Researcher: The starting design is a nanobody against the bacterial UPF0434 protein COR54_18745.

Target sequence: MTIDAELLKILACPESKKPLAYFREEGFLFCPDSRLKYPVKDGVPVLIVEEAERLDEASASTLEKRARESGLL

Starting nanobody: QVQLQESGGGLVQAGGSLRLSCAASGSISSLVQPGWYRQAPGKQREFVAISLDQKDFYAGSVKGRFTISRDNAKNTVYLQMNSLEPEDTAVYYCNVRVRKRFYWGQGTQVTVSA

Structure prediction before any mutation:
Amino acid sequence: MTIDAELLKILACPESKKPLAYFREEGFLFCPDSRLKYPVKDGVPVLIVEEAERLDEASASTLEKRARESGLL
Amino acid sequence: QVQLQESGGGLVQAGGSLRLSCAASGSISSLVQPGWYRQAPGKQREFVAISLDQKDFYAGSVKGRFTISRDNAKNTVYLQMNSLEPEDTAVYYCNVRVRKRFYWGQGTQVTVSA
């Protein structure tokens, strides 16, 4: 299941208010500013900070680089 | 166990209004991230609206015409639909998250005639 493209255009990180990168094949939305990964379940994003995975700085930096190289940010 | 029941659908002429309700019952602690989705015949389910504590999000095609709201005391989610168009014809589903699980209603049919 994937996120609706129209929804993706308008989503923002609940914590940082910044845009999210959608890693479609891996099934999550990523915010570099907050270092949070939000899961996508059955085409519905779970935009709940308390349920999100917070990455350490190194992992977040690596994922941000991947996102930029892939045009997701 | 949580069950959702949508109501308020029906047949309406273009330009009209409808208010959908989605009542949650069962073991309810709190409704998290309530939302509305719709599916027209032969099309994929599409996003309509999602409500977060700090902001509501709307599909571009319904923004300004539809309003999501909730009454937490009644565990009920609403969708006010104004200025309805034939393109809004679909089965409308509510979706909520309770204790880290998503639940879906059975759907309510909205038909907008020209």

How does it sit?

Modeller: All structures and outcomes here are computed, not measured. Numbering is sequential along each chain, not an antibody scheme.

The nanobody covers a target loop and neighbouring helices. In CDR1, its Gln33 hydrogen-bonds to the backbone of target Pro45 and Leu47, and Val32 touches Ile48. Binder Tyr37, Phe102 and Trp104 gather around target Val44, while Phe47, Ile50 and Phe57 cover the patch around Leu7 and Ile10. In CDR3, Arg97 forms a salt bridge with target Glu51, and Lys100 lies against the same glutamate. Each design is compared with the template, the best so far.

Researcher: What does Val32Leu do in CDR1?

Modeller: It ranks higher and becomes the template. Both side chains touch target Ile48, but the longer leucine may fit it more closely. Binder Arg97 now reaches Ile48 too, and Gln54 hydrogen-bonds to target Lys17.

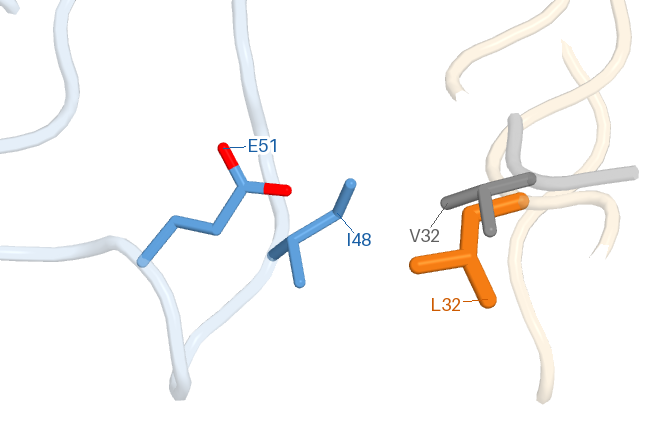
Val32Leu beside target Ile48 and Glu51, with the old side chain gray, the new one orange and target residues blue. Only one of the repeated predictions is pictured each time, with dashes for its possible hydrogen bonds; the text goes by what most predictions agree on, which may be fewer bonds.

Researcher: And Phe57Gly, in CDR2?

Modeller: This design ranks higher and is carried forward. The ring lay against target Ile10 and Leu11, whereas glycine only grazes Ile10. Binder Phe47 and Ala59 gain contact with target Glu6, though Ile50 leaves Pro45 and Gln54 trades its hydrogen bond for simple contact. Removing bulk may let the framework settle against the helix.

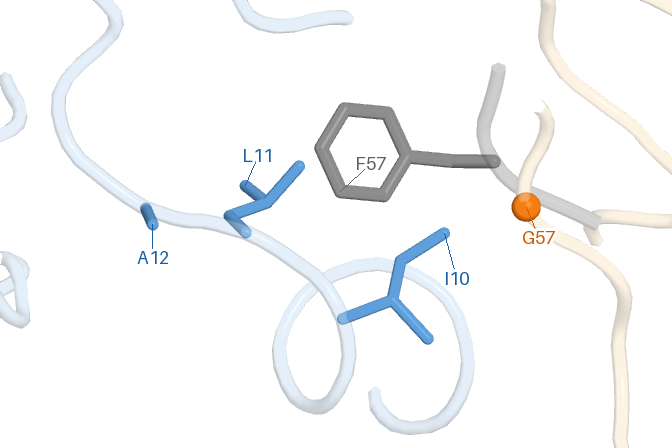
Phe57Gly with target Ile10, Leu11 and Ala12.

Researcher: What about Leu32Pro with Phe102Val?

Modeller: The pair ranks far lower. Proline loses target Ile48, and valine keeps only Val44, where the phenylalanine also covered Lys41 and Val46. Binder Arg45 loses its hydrogen bond to the target's Asp42 backbone. Both substitutions remove hydrophobic contact, so either could be responsible.

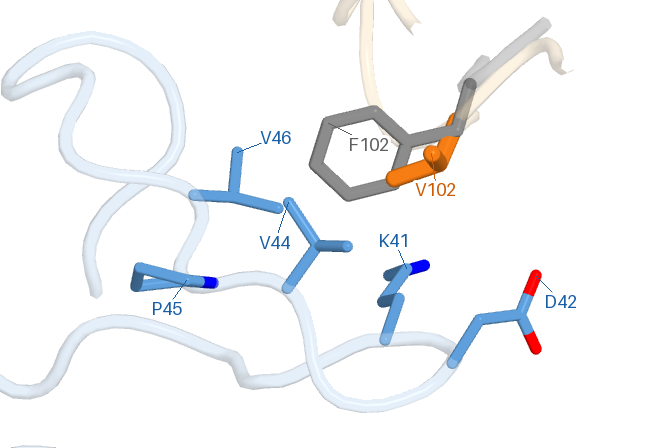
Phe102Val with target Lys41, Val44 and Val46.

Researcher: Leu32Val together with Gly57Ala?

Modeller: That ranks lower. Valine still meets target Ile48 and alanine rests on Ile10, but binder Arg97 leaves Ile48 and Ile50 leaves Leu7. Since leucine outranks valine as a single substitution, the reversal probably contributes.

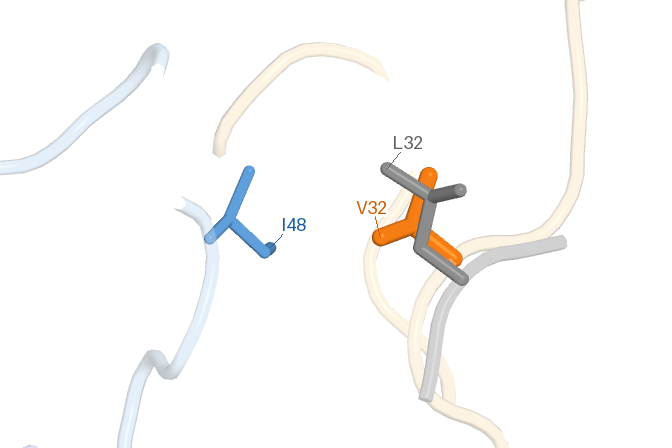
Leu32Val beside target Ile48.

Researcher: How does Gln33Met fare?

Modeller: Far lower than the template. Methionine touches target Val46 and Ile48 but cannot replace the amide's hydrogen bonds to the Pro45 and Leu47 backbone. Those backbone groups probably end up covered without a partner, a cost that hydrophobic contact doesn't repay.

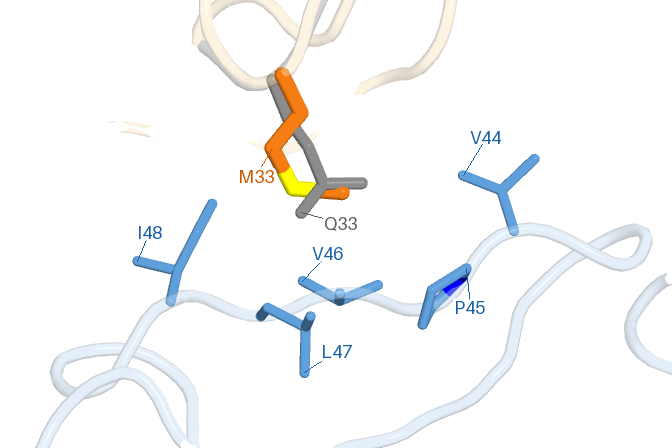
Gln33Met along the target stretch from Val44 to Ile48.

Researcher: What happens with Gln54Glu in CDR2?

Modeller: It ranks about the same, so the template stays. Glutamate keeps the contact with target Lys17 and adds a salt bridge. Such a pair may gain little if water already satisfies both charges.

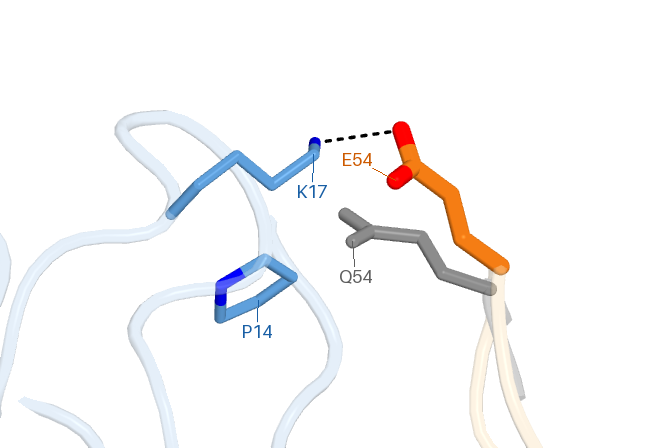
Gln54Glu near target Pro14 and Lys17.

Researcher: And Ile50Tyr, also in CDR2?

Modeller: The design ranks far lower. Isoleucine touched target Leu7, and tyrosine adds Ile10, Leu11 and Pro45. However, binder Phe47 loses Ile10 and its backbone hydrogen bond to Asp4, while Arg45 loses Asp42. The ring seems to wedge the framework away.

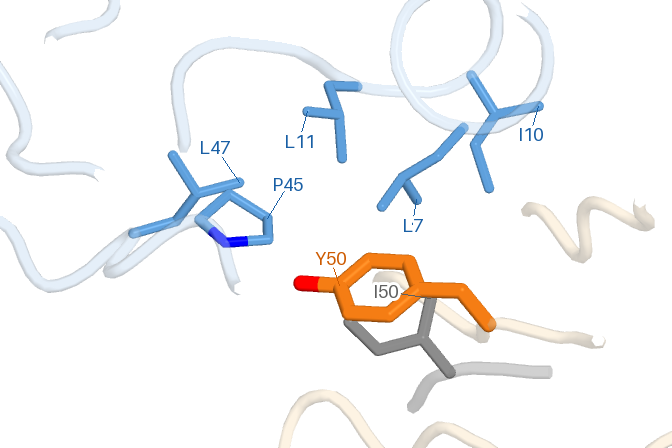
Ile50Tyr among target Leu7, Ile10, Leu11 and Pro45.

Researcher: What does Lys100Glu do in CDR3?

Modeller: It ranks far lower. Lysine lay against target Glu51, which the new glutamate hardly reaches, plausibly because like charges repel. Binder Leu32 also loses Ile48, and Arg97 loses Val46.

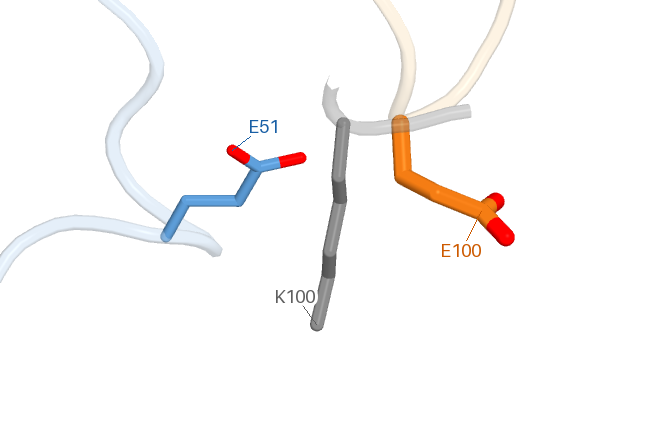
Lys100Glu near target Glu51.

Researcher: Gly57Ser combined with Arg97Lys?

Modeller: Together they rank far lower. Serine rests on target Ile10, and lysine retains arginine's contacts with Val46 and Ile48 and its Glu51 salt bridge. Elsewhere, binder Ile50 loses Leu7 and Ala59 loses Glu6, while Asp53 pairs with Lys17. The contacts don't reveal which substitution costs more.

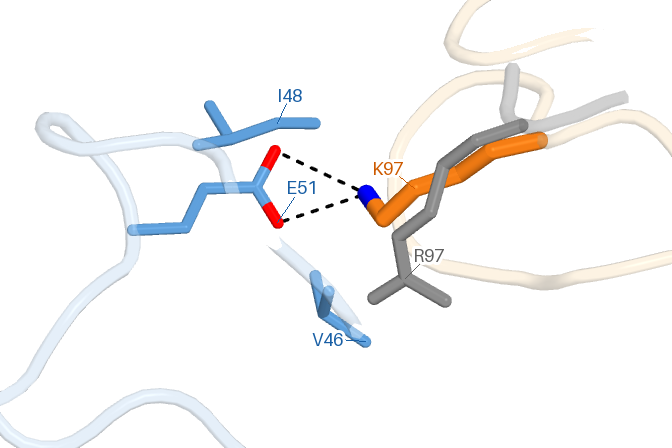
Arg97Lys with target Val46, Ile48 and Glu51.

Researcher: What about Gln33Ile with Arg97Val?

Modeller: This one ranks far lower. Isoleucine exchanges glutamine's backbone hydrogen bonds for contact with target Val46 and Ile48. Valine keeps Ile48 but gives up Val46 and the Glu51 salt bridge. Framework hydrogen bonds to Asp4 and Asp42 also disappear. The loss at position 33 echoes Gln33Met, though either substitution could contribute.

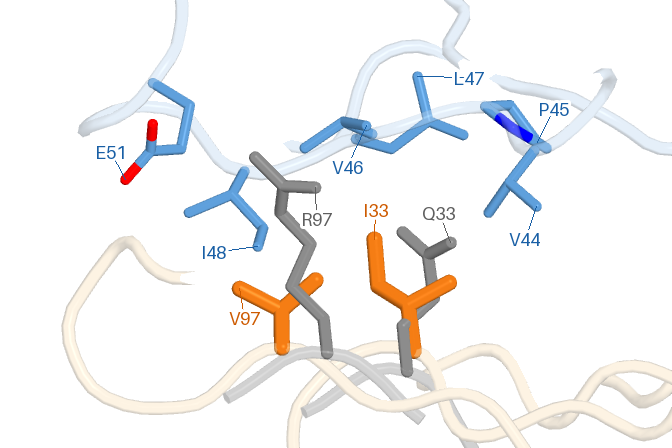
Gln33Ile and Arg97Val with target Pro45, Val46, Leu47, Ile48 and Glu51.

Researcher: And Gly57Asp with Lys100Leu?

Modeller: They rank far lower. No reliable placement of the nanobody emerges, so the new contacts are unknown. Aspartate puts a charge where glycine faced hydrophobic target Ile10, and leucine removes the positive charge that faced Glu51. Either might be unfavourable.

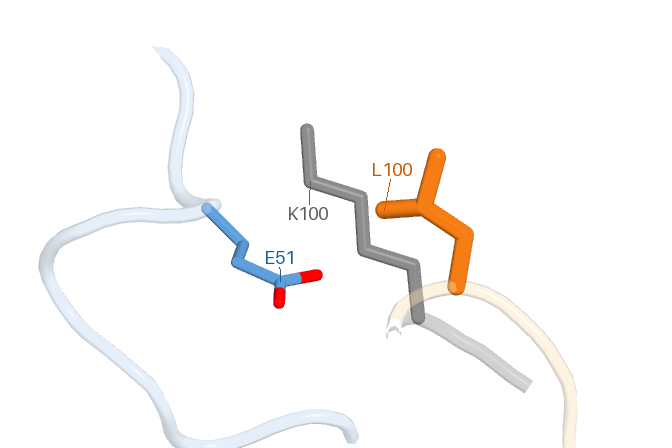
Lys100Leu and target Glu51.

Researcher: How does Lys100Arg compare?

Modeller: It ranks level with the template and isn't kept. Arginine maintains contact with target Glu51 and adds a hydrogen bond to the Glu50 backbone. The variants at this position suggest that positive charge matters more than which residue supplies it.

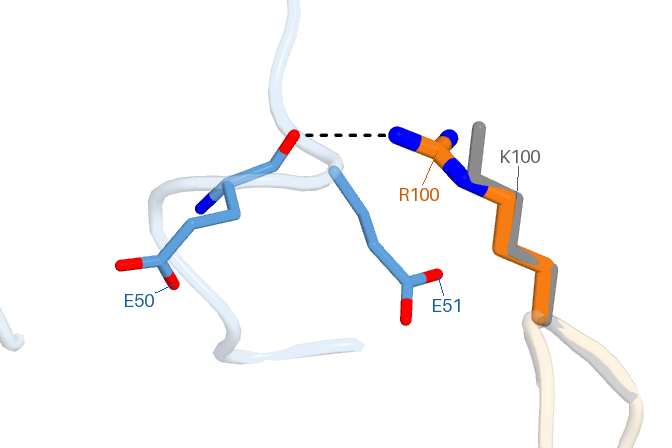
Lys100Arg beside target Glu50 and Glu51.

Researcher: What about Tyr58Lys with Arg97Lys?

Modeller: That design ranks far lower. Position 58 loses its faint contact with target Ile10. Lys97 keeps Ile48 and the Glu51 salt bridge but loses Val46, while binder Leu32 and Lys100 slip off Ile48 and Glu51. Both designs containing Lys97 fall sharply, which casts suspicion on it, although neither isolates it.

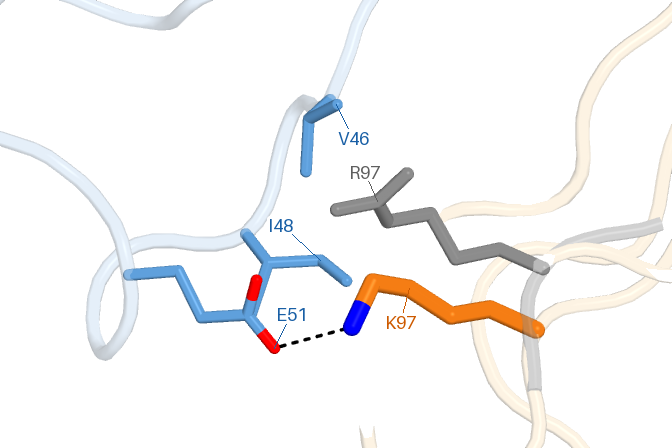
Arg97Lys near target Val46, Ile48 and Glu51.

Researcher: Gly57Ala with Tyr58Ala?

Modeller: The ranking is essentially unchanged, and the template stays. Ala57 makes firmer contact with target Ile10, while Ala58 gives up the tyrosine's marginal one. Unless the effects cancel, a methyl group is tolerated at 57 and the ring at 58 contributes little.

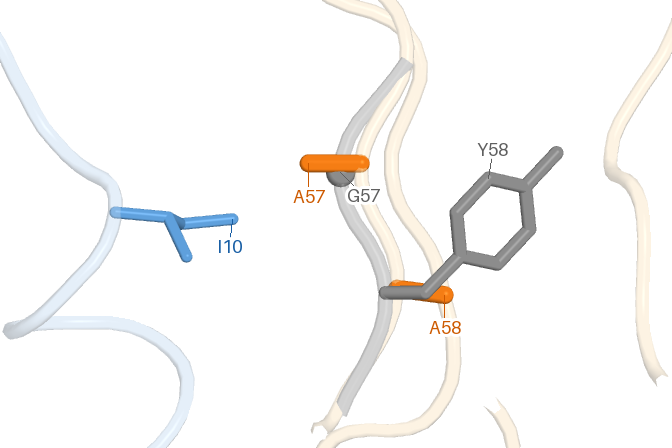
Gly57Ala and Tyr58Ala near target Ile10.

Researcher: And Lys55Pro with Arg97Tyr?

Modeller: The pair ranks higher and becomes the template. Tyrosine keeps target Val46 and Ile48, and replaces the salt bridge with hydrogen bonds to Glu51 and Lys41. Binder Lys100 now forms a salt bridge with Glu51 and a backbone hydrogen bond to Lys41, and Trp104 reaches Asp42, though Ala59 leaves Glu6.

A ring with a hydroxyl plausibly suits this mix of hydrophobic and charged neighbours. Proline makes no lasting contact where lysine brushed Ile10, but it might stiffen CDR2, so the credit can't be divided.

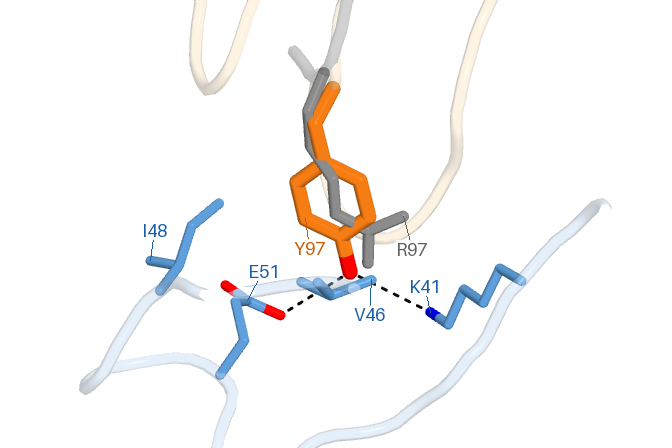
Arg97Tyr with target Lys41, Val46, Ile48 and Glu51.

Researcher: What does Asp53Pro do in CDR2?

Modeller: It ranks about the same and isn't adopted. Neither residue holds a contact with the target, and the loop apparently accommodates proline's restricted backbone.

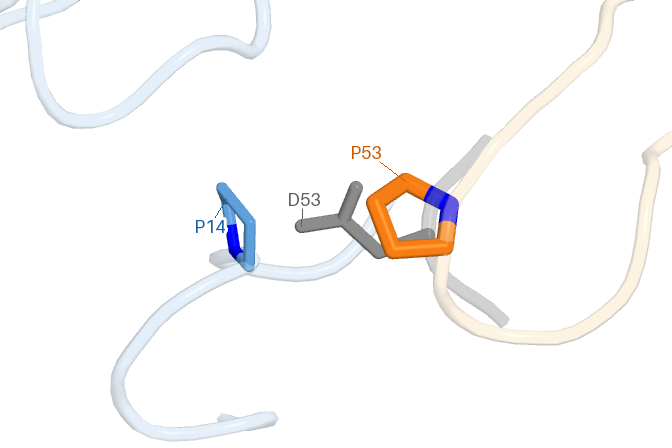
Asp53Pro near target Pro14.

Researcher: How about Gly57Phe?

Modeller: It ranks lower. The ring rests on target Ile10, which glycine only skimmed, but binder Phe47 loses Glu6. That mirrors Phe57Gly and supports the idea that bulk here holds the framework off the helix.

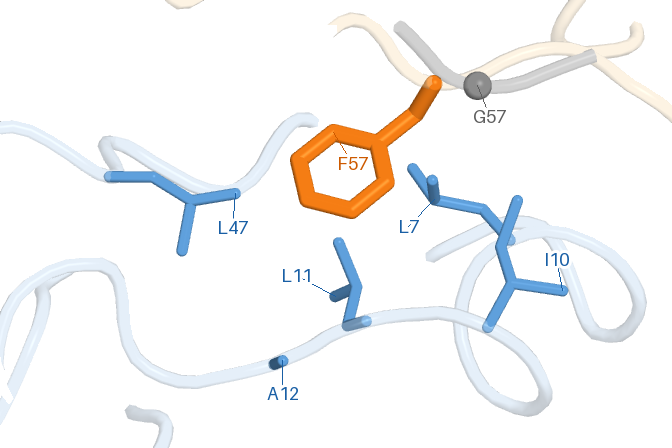
Gly57Phe with target Leu7, Ile10 and Leu11.

Researcher: And Asp53Glu?

Modeller: Its rank matches the template's, which stays in place. Like aspartate, the longer glutamate finds no stable partner on the target, so this position seems to contribute little.

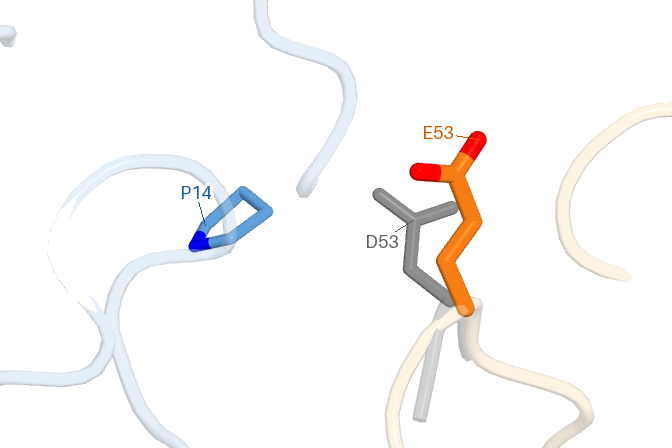
Asp53Glu near target Pro14.

Researcher: Which design is best overall?

Modeller: The one carrying Val32Leu, Lys55Pro, Phe57Gly and Arg97Tyr. It ranks far higher than the start and its interface is predicted with confidence, though whether it really binds is unknown.

Final nanobody: QVQLQESGGGLVQAGGSLRLSCAASGSISSLLQPGWYRQAPGKQREFVAISLDQPDGYAGSVKGRFTISRDNAKNTVYLQMNSLEPEDTAVYYCNVYVRKRFYWGQGTQVTVSA

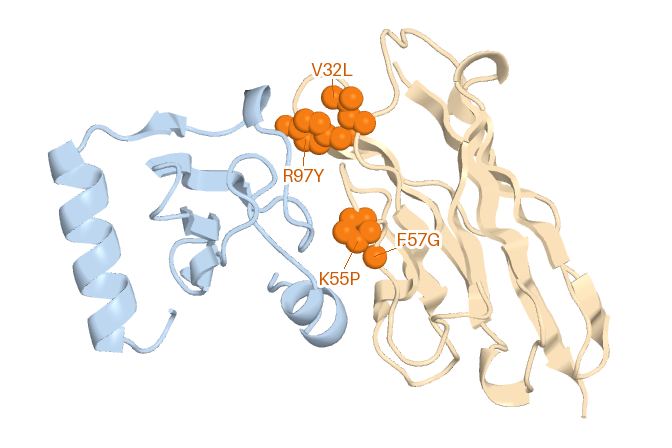
The final complex, with the target pale blue, the binder pale orange and side chains that differ from the start as orange spheres.

Researcher: What does this target want from a binder?

Modeller: The predictions favor hydrophobic cover for the target's Val44 to Ile48 stretch, with polar partners for its backbone. On the binder, that means glutamine at 33 for the hydrogen bonds, leucine at 32 against Ile48, and aromatic Tyr37, Phe102 and Trp104 around Val44. Near target Glu51, they favor a positive side chain at 100, and tyrosine at 97, assessed only alongside Pro55.

At the helix bearing target Glu6, Leu7 and Ile10, they favor room for binder Phe47, with isoleucine at 50 and glycine, or perhaps alanine, at 57. Binder positions 53 and 54 tolerate the substitutions tried. The predictions argue against rings at 50 or 57, a hydrophobic residue at 33, a negative charge at 100 and, less certainly, lysine at 97.